Substitutions in an antibody Fv against a DUF1653 domain-containing protein

Target, DUF1653 domain-containing protein: MIKIGKYQHFKGNYYEVLYLAKHSETEELLVVYRCEKDGSIWVRPFEMFFQKVMHNGELKDRFKYIS

Starting Fv, with heavy (HC) and light (LC) chains each numbered sequentially: VH: EVQLVESGGGLIQPGGSLRLSCAASGLTVSSHDMHWVRQAPGKGLEWVSVLYENGITYYADSVKGRFTISRNNSKNTLYLQMNSLRAEDTAIYYCAREGHFGLASWGQGTLVTVSS VL: DIQMTQSPSSVSASVGDRVTITCRASQGIDNDLAWYQQKPGKAPQLLIYANKFLQSGVPPRFSGSGSGTDFTLTITSLQPEDFASYYCQQSFDVTAWTFGGGTKVEIK

This is the structural model for those sequences.
Amino acid sequence: MIKIGKYQHFKGNYYEVLYLAKHSETEELLVVYRCEKDGSIWVRPFEMFFQKVMHNGELKDRFKYIS
Amino acid sequence: EVQLVESGGGLIQPGGSLRLSCAASGLTVSSHDMHWVRQAPGKGLEWVSVLYENGITYYADSVKGRFTISRNNSKNTLYLQMNSLRAEDTAIYYCAREGHFGLASWGQGTLVTVSS
Amino acid sequence: DIQMTQSPSSVSASVGDRVTITCRASQGIDNDLAWYQQKPGKAPQLLIYANKFLQSGVPPRFSGSGSGTDFTLTITSLQPEDFASYYCQQSFDVTAWTFGGGTKVEIK
């Protein structure tokens, strides 16, 4: 269902998806990912991670799986 | 504690130029997507510009070609260079940090008045 | 640009009232909507991000609902500190963010 590994953000930066997690109180699915540039760890809702966004009039993946 | 402190506002004639500064503490400007938002007296909020952490910039149509967003990483400071100022540019200008989900941190603003 | 139409422009209410504010986008924006509160003379503060998530420190009487083009901010049991202006904002177009026109919540 979800591919763990390297993704490219629409602005060009690279991230590594590490885990899927559940919020303990709401049970919402969250994506845990690492910024390759500085090693920082981030979390965001699953639906937002895998959505498309509008960029210069085109729909693009917010994060596109690379490997 | 994150703080953003704007400065450089003032009174200027139409056609003039000003550079606004936003000094940051508690965050590294170059590691975040940084925005300018303005608010004309008695009016609503208007998005002005973004500087993405990777250096890419975008501008509202109303300021494109006249305003330039930039940063100085060694001073941890965001800038807005405003050229060819018009009366409709009169506003409080806020700098803000994007937290991936919206503008999570704001400065208190600096007033720019463009009047002859 | 994506137009954000906010209504009403103002509402008079009493402490304890339920207040609803609507925001309509000119095209679908998924859930890429934020709500901000601004008190007179102060900078705006983020209330709700991604339509439904409360920013840290925001009390649970605030909630966001809707999706796509039609969104609602609800304040249950209005408190004295909630008299302020409220703005919606879309981040779906990552090259051109836009705000709604604002709603002023006033004491009745």
């Amino acid at each position: 269902m979800i591919k763990i590994g390297k993704y490219q953000h629409f602005k060009g930066n690279y991230y590594e998806v590490l885990y899927l997690a559940k919020h303990s109180e709401t049970e919402e699915l969250l994506v845990v990912y690492r910024c390759e540039k500085d090693g920082s760890i981030w979390v965001r809702p699953f639906e937002m991670f895998f959505q498309k966004v509008m960029h210069n009039g085109e729909l693009k993946d917010r994060f596109k799986y690379i490997s | 504690e994150v703080q953003l402190v704007e400065s450089g506002g003032g009174l200027i004639q139409p056609g003039g130029s000003l550079r606004l500064s936003c000094a940051a503490s508690g965050l590294t400007v170059s590691s975040h997507d940084m925005h300018w938002v303005r608010q004309a007296p008695g009016k609503g909020l208007e998005w002005v510009s973004v500087l993405y952490e990777n250096g890419i910039t975008y501008y509202a149509d109303s300021v494109k070609g006249r305003f330039t967003i930039s940063r100085n990483n060694s001073k941890n400071t965001l800038y807005l260079q405003m050229n060819s100022l018009r009366a409709e540019d009169t506003a409080i200008y806020y700098c803000a940090r994007e937290g991936h989900f919206g503008l999570a941190s704001w400065g208190q603003g600096t007033l720019v008045t463009v009047s002859s | 640009d994506i137009q954000m139409t906010q209504s009403p422009s103002s509402v008079s209410a009493s402490v304890g009232d339920r207040v609803t504010i609507t925001c309509r986008a000119s095209q679908g924006i998924d859930n890429d909507l934020a709500w901000y509160q601004q008190k007179p003379g102060k900078a705006p503060q983020l209330l709700i991000y991604a339509n439904k998530f409360l920013q840290s420190g925001v009390p649970p009487r605030f909630s966001g609902s809707g999706s796509g083009t039609d969104f609602t901010l609800t304040i249950t049991s209005l408190q004295p500190e909630d008299f302020a202006s409220y703005y919606c904002q879309q981040s779906f177009d990552v090259t051109a963010w836009t705000f709604g026109g604002g709603t002023k919540v006033e004491i009745k």

All structures are models, and all effects on binding are predicted by scoring them, not measured.

1. HC Asn54Val gives stronger predicted binding than the starting design. In CDR-H2, Asn54 hydrogen-bonds to the backbone of target Lys11, whereas valine rests against Lys11 and Asn13. A compact nonpolar contact seems worth more here than the hydrogen bond. This variant becomes the baseline.

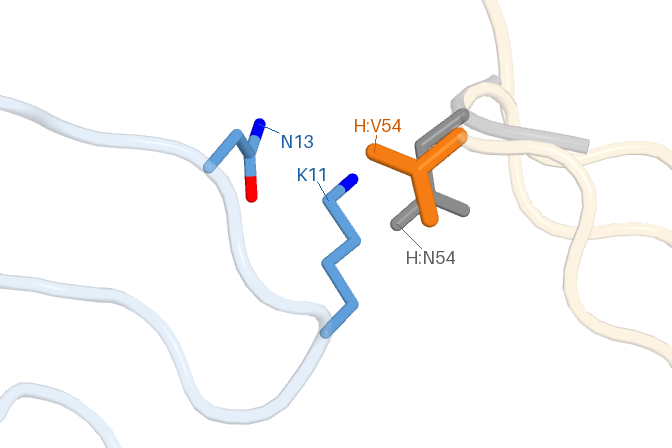
HC Asn54Val beside target Lys11 and Asn13, with the old side chain gray, the new one orange and target residues blue. Each close-up shows one of several predicted models, with close polar atoms joined by dashes; a bond that most other predictions lack is treated as absent in the text.

2. With HC Val54Gln and HC Tyr58Trp, the modelled interface deteriorates. Gln54 hydrogen-bonds to target Asn13 and the Lys11 backbone. Trp58, also in CDR-H2, lies against target His55 and Asn56 but lacks tyrosine's hydrogen bond to His55. Either substitution could be responsible, and the baseline stands.

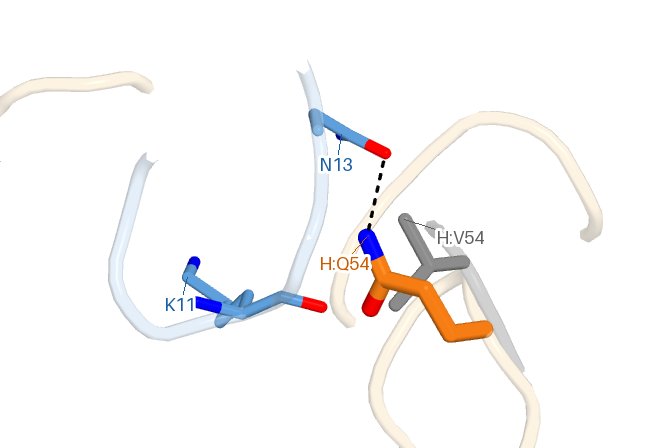
HC Val54Gln with target Lys11 and Asn13.

3. HC Tyr52Ser, HC Ile56Leu and HC Tyr58Phe together are far inferior by the score. Tyr52 covers target Phe10 and Lys11, and Ile56 touches Lys11; neither replacement holds a lasting contact. Phe58 still meets target His55 but has no hydroxyl to bond with it. The combined loss of CDR-H2 contacts probably explains the drop, and none of the three is kept.

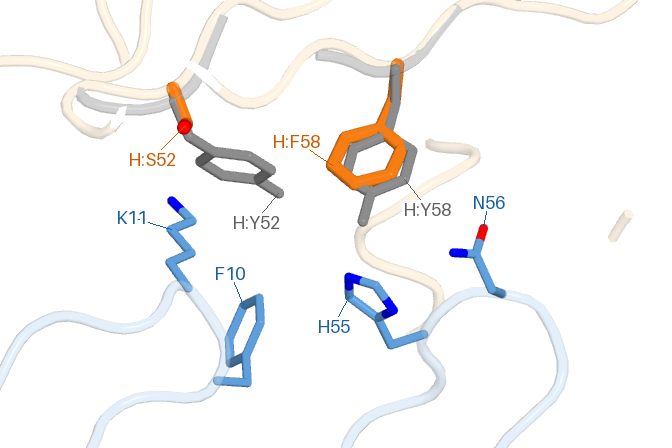
HC Tyr58Phe and Tyr52Ser with target Phe10, Lys11, His55 and Asn56.

4. For LC Lys52Arg, LC Phe92Ile and LC Thr95Tyr, predicted binding is much weaker. In the baseline, Lys52 of CDR-L2 forms a salt bridge with target Glu28. In CDR-L3, Phe92 lies across target Val53, Met54 and Leu59, while Thr95 meets His55 and Asn56. The variant cannot be placed reliably on the target, so its contacts offer no explanation. It is discarded.

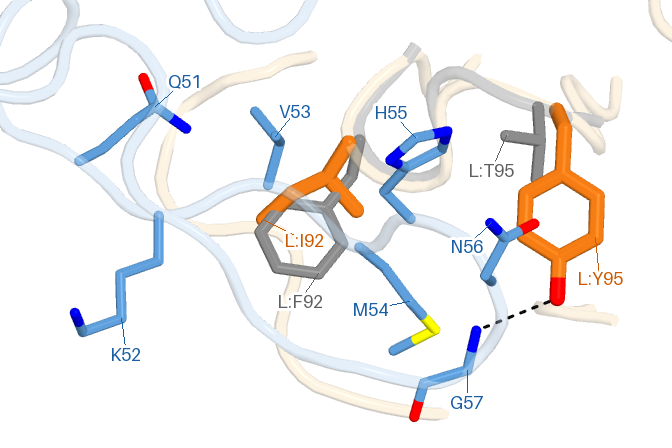
LC Phe92Ile and Thr95Tyr with the target stretch from Gln51 to Gly57.

5. LC Phe92Tyr alone makes the modelled interface deteriorate sharply. Tyrosine retains the backbone hydrogen bond to target Met54 and the contacts with Met54 and Leu59, but loses Val53. HC Tyr52 also parts from target Phe10. The added hydroxyl probably suits this hydrophobic patch poorly and displaces the ring. Phe92 stays.

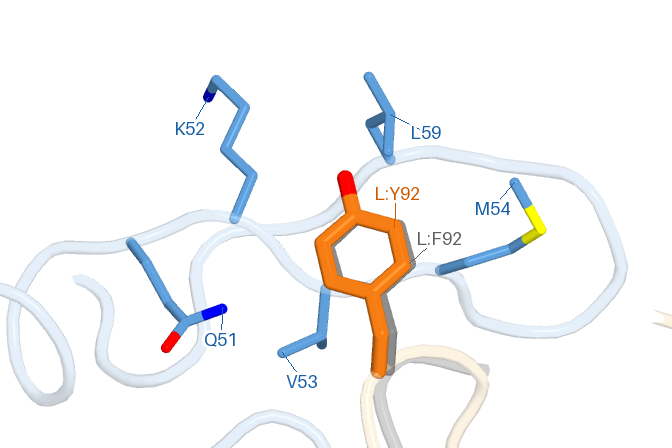
LC Phe92Tyr with target Val53, Met54 and Leu59.

6. The LC Asp32Tyr variant is inferior by the score. In CDR-L1, Asp32 hydrogen-bonds to target Gln51 and forms a salt bridge with Arg62. Tyrosine instead hydrogen-bonds to target Arg62 and the Lys52 backbone and leans on Val53. Elsewhere, LC Phe53 loses target Pro45 and HC Tyr52 loses Phe10, suggesting that the bulky ring shifts the Fv. The baseline is unchanged.

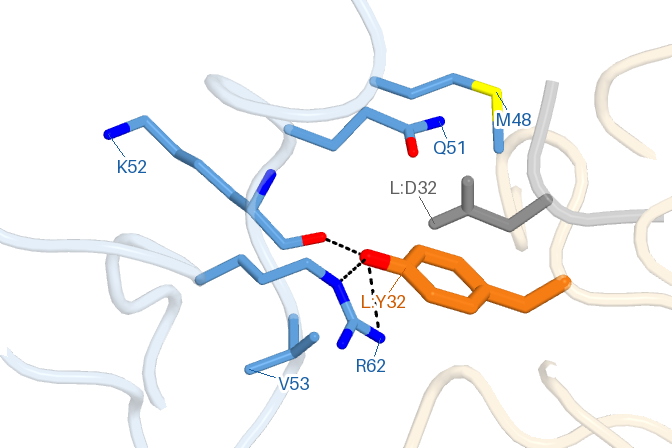
LC Asp32Tyr with target Gln51, Lys52, Val53 and Arg62.

7. With LC Asp32Asn and LC Phe53Tyr, the modelled interface improves. Asn32 gives up the salt bridge but hydrogen-bonds to target Gln51, Arg62 and the Lys52 backbone, as befits an amide that both donates and accepts. In CDR-L2, Tyr53 keeps the ring contacts with target Glu28 and Pro45, reaches Met48, and adds hydrogen bonds to Glu28 and Glu47. Their contributions cannot be separated, and both enter the baseline.

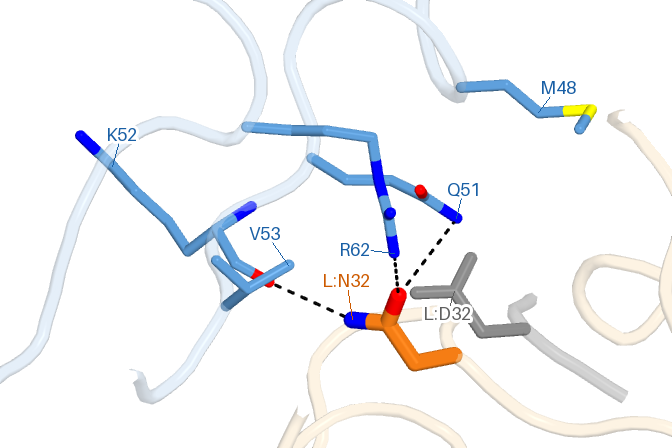
LC Asp32Asn with target Gln51, Lys52 and Arg62.

8. Combining HC Tyr52Phe, LC Tyr53Arg and LC Phe92Pro leaves predicted binding much weaker. The substitutions alter the rings that meet target Phe10, Pro45 and Val53, respectively, and proline also constrains a backbone that bonds to target Met54. No trustworthy arrangement of the complex emerges, so the cause is unresolved. The baseline stands.

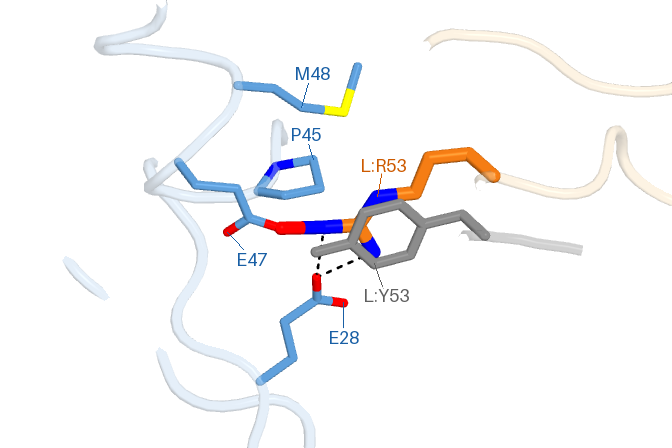
LC Tyr53Arg with target Glu28, Pro45, Glu47 and Met48.

9. HC Glu53Asp is about level with the baseline by the score. This CDR-H2 glutamate forms salt bridges with target Lys11 and Lys37 and a hydrogen bond with Asn13. The shorter aspartate keeps only the Lys11 bridge, while HC Val54 picks up contact with Asn13. The lost interactions may contribute little, but Glu53 is retained.

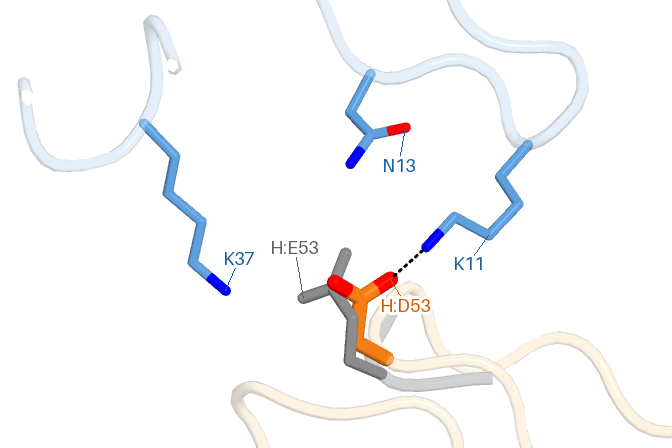
HC Glu53Asp with target Lys11, Asn13 and Lys37.

10. HC Tyr52Val, HC Tyr58Ser and LC Ala50Arg score as far inferior. Two rings that meet target Phe10, Lys11 and His55 are removed, and a long, charged side chain replaces the CDR-L2 alanine against target Met48. Any of these could be costly, but the modelled placement is too uncertain to say. The variant is dropped.

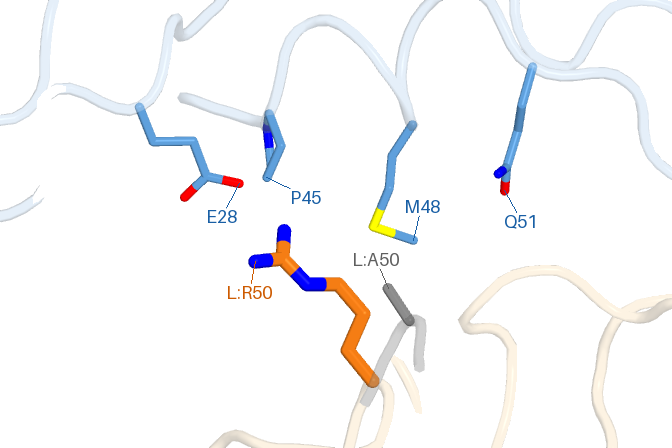
LC Ala50Arg with target Glu28, Pro45, Met48 and Gln51.

11. Predicted binding is weaker with LC Tyr53Glu. The ring contacts and the hydrogen bonds to target Glu28 and Glu47 disappear, leaving a carboxylate close to Glu28. LC Lys52 also loses its salt bridge to Glu47. Charge repulsion probably compounds the lost packing, and Tyr53 stays.

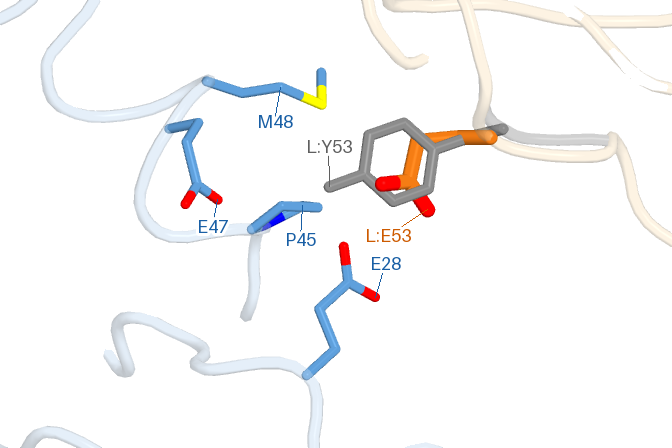
LC Tyr53Glu with target Glu28, Pro45, Glu47 and Met48.

12. With HC Tyr58Leu and LC Thr95Val, the modelled interface deteriorates. Leu58 makes no persistent contact, forfeiting the hydrogen bond to target His55. Val95 settles against His55, which threonine only grazes. That added contact apparently does not offset the losses, and neither substitution is kept.

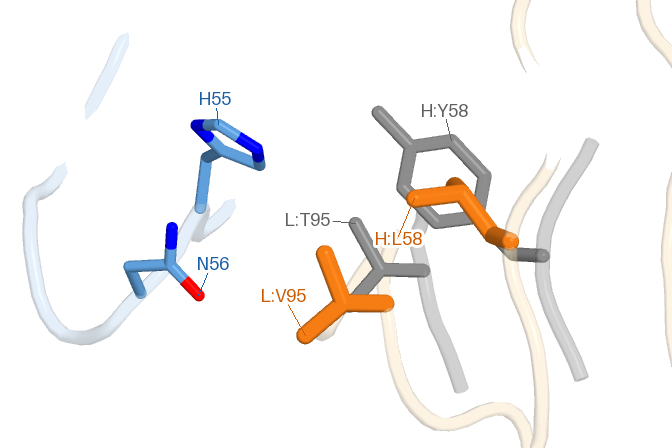
LC Thr95Val and HC Tyr58Leu with target His55 and Asn56.

13. HC Asp33Gly with LC Asn31Ala gives much weaker predicted binding. Glycine removes the CDR-H1 salt bridge to target Lys11. In CDR-L1, alanine only brushes target Gln51, to which Asn31 hydrogen-bonds. HC Glu53 also loses its bridge to target Lys37, and LC Asn32 its bond to Gln51. Polar contacts thus thin out at both sites, a plausible cause of the drop. The baseline holds.

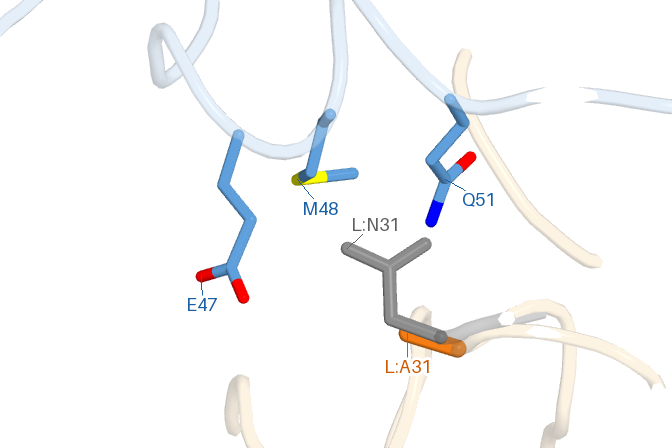
LC Asn31Ala with target Glu47, Met48 and Gln51.

14. The pair HC Val54Phe and HC Tyr58Asp is far inferior by the score. Phe54 lies against target Gly12 and Asn13, away from valine's contact with Lys11. Asp58 scarcely reaches target His55, so that hydrogen bond is lost again. The cost cannot be assigned to either substitution, and both are set aside.

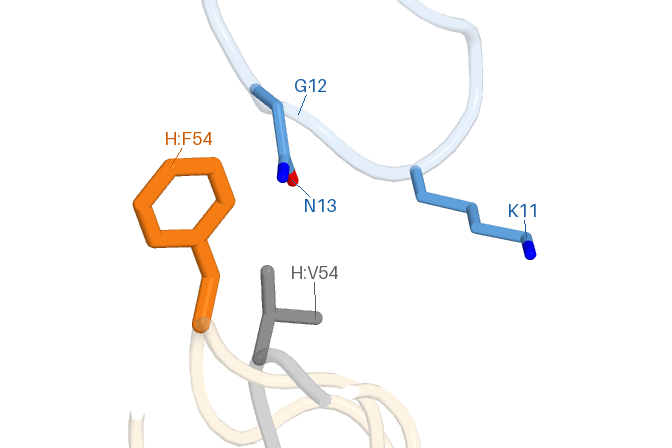
HC Val54Phe with target Lys11, Gly12 and Asn13.

15. HC Tyr52Trp leaves predicted binding essentially unchanged. Tryptophan covers target Phe10 and Lys11 as tyrosine does, and HC Glu98 gains a salt bridge to Lys11, while LC Ile2 loses touch with target Met54. Either large ring seems to serve, and the baseline keeps Tyr52.

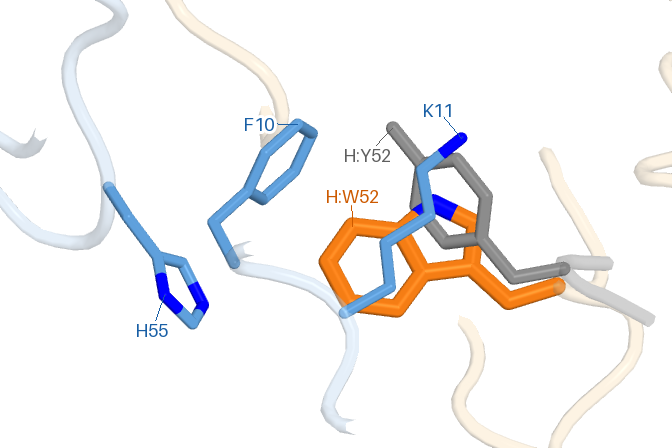
HC Tyr52Trp with target Phe10, Lys11 and His55.

16. With HC Val54Leu and HC Phe101Asn, the modelled interface is about as good as before. Leu54 shifts the contact from target Lys11 to Gly12 and Asn13. In CDR-H3, Asn101 exchanges phenylalanine's contact with target Met48 for hydrogen bonds to Gln51 and Arg62. Both may be tolerated, or their effects may cancel. Neither is carried forward.

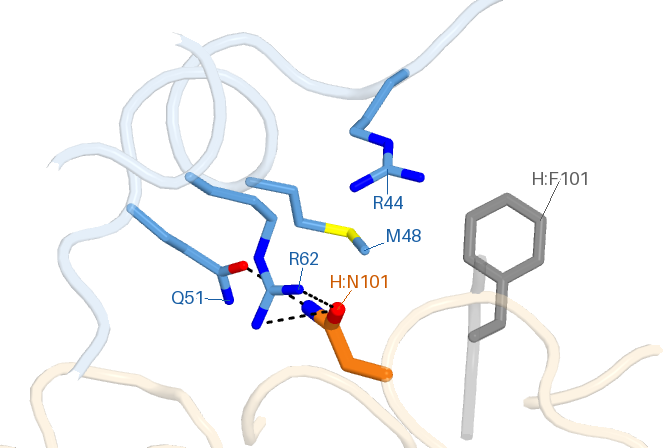
HC Phe101Asn with target Arg44, Met48, Gln51 and Arg62, the old binder overlaid on the new pose.

17. HC Tyr52Trp, HC His100Pro and HC Ala104Asp together are superior by the score. Trp52 keeps target Phe10 and Lys11, and HC Glu98 again pairs with Lys11. In CDR-H3, His100 rests on target Trp42, whereas proline only skims Trp42, Arg44 and Met48. Position 104 has no stable contact before or after. LC Tyr49 gains target Pro45, while LC Tyr53 loses Met48 and its bond to Glu28.

These contacts do not clearly explain the gain. Since Tyr52Trp alone is neutral, the CDR-H3 substitutions probably contribute, perhaps through loop shape. All three join the baseline.

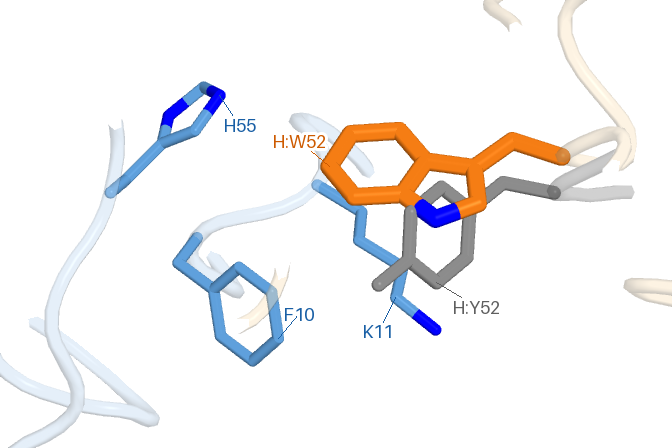
HC Tyr52Trp with target Phe10, Lys11 and His55.

18. LC Ala50Val makes no appreciable difference to predicted binding. Valine meets target Met48 as alanine does, while LC Asp30 and Asn31 lose hydrogen bonds to target Lys52 and Gln51. A slightly larger nonpolar group appears to fit without advantage, so Ala50 stays.

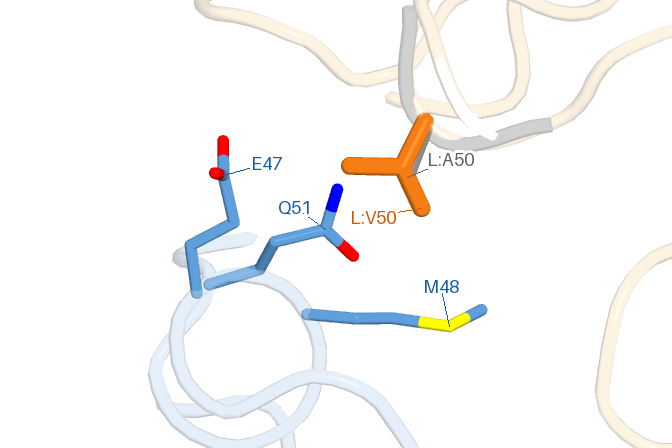
LC Ala50Val with target Glu47, Met48 and Gln51.

The best design is variant 17, carrying HC Tyr52Trp, Asn54Val, His100Pro and Ala104Asp with LC Asp32Asn and Phe53Tyr. It is far superior to the starting design by the score, and its interface is modelled with confidence.

Final Fv: VH: EVQLVESGGGLIQPGGSLRLSCAASGLTVSSHDMHWVRQAPGKGLEWVSVLWEVGITYYADSVKGRFTISRNNSKNTLYLQMNSLRAEDTAIYYCAREGPFGLDSWGQGTLVTVSS VL: DIQMTQSPSSVSASVGDRVTITCRASQGIDNNLAWYQQKPGKAPQLLIYANKYLQSGVPPRFSGSGSGTDFTLTITSLQPEDFASYYCQQSFDVTAWTFGGGTKVEIK

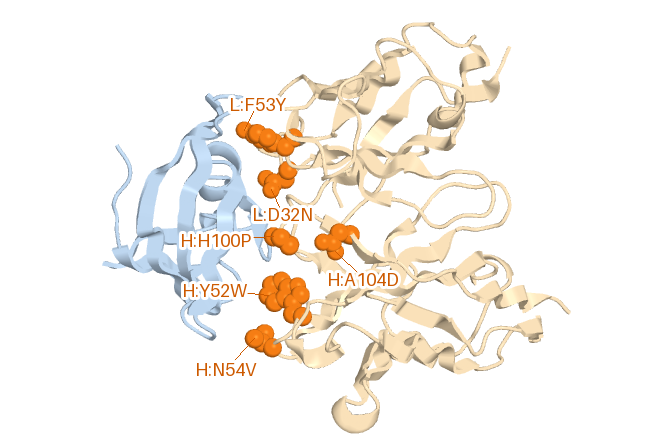
The final complex, with the target pale blue, the binder pale orange and side chains that differ from the start as orange spheres.

Around target Phe10 and Lys11, the predictions favor a large aromatic at HC 52, either tyrosine or tryptophan, with acidic residues nearby. In the final model HC Asp33 and Glu98 pair with Lys11, and HC Glu53 with target Lys37, although aspartate serves about as well at 53. Valine is preferred to asparagine at HC 54. Tyrosine at HC 58 supplies a hydrogen bond to target His55, and every variant replacing it fares worse, though always alongside other substitutions.

Along the target strand containing Val53 and Met54, the predictions favor phenylalanine at LC 92, with LC Phe92 and Val94 providing both nonpolar contact and backbone hydrogen bonds to Met54. Near target Gln51, Lys52 and Arg62, they favor small polar side chains at LC 30 to 32.

At target Glu28, Pro45, Glu47 and Met48, the favored arrangement is a ring with a hydrogen-bond donor at LC 53, lysine at LC 52 and a small nonpolar residue at LC 50. The support for LC Asn32 and Tyr53 is joint, as is that for HC Pro100 and Asp104.

The clearest things to avoid, according to the predictions, are a hydroxyl on the LC 92 ring, a bulky tyrosine at LC 32 and a negative charge at LC 53. Combinations that shrink HC 52 or remove the HC 33 carboxylate are also strongly disfavored.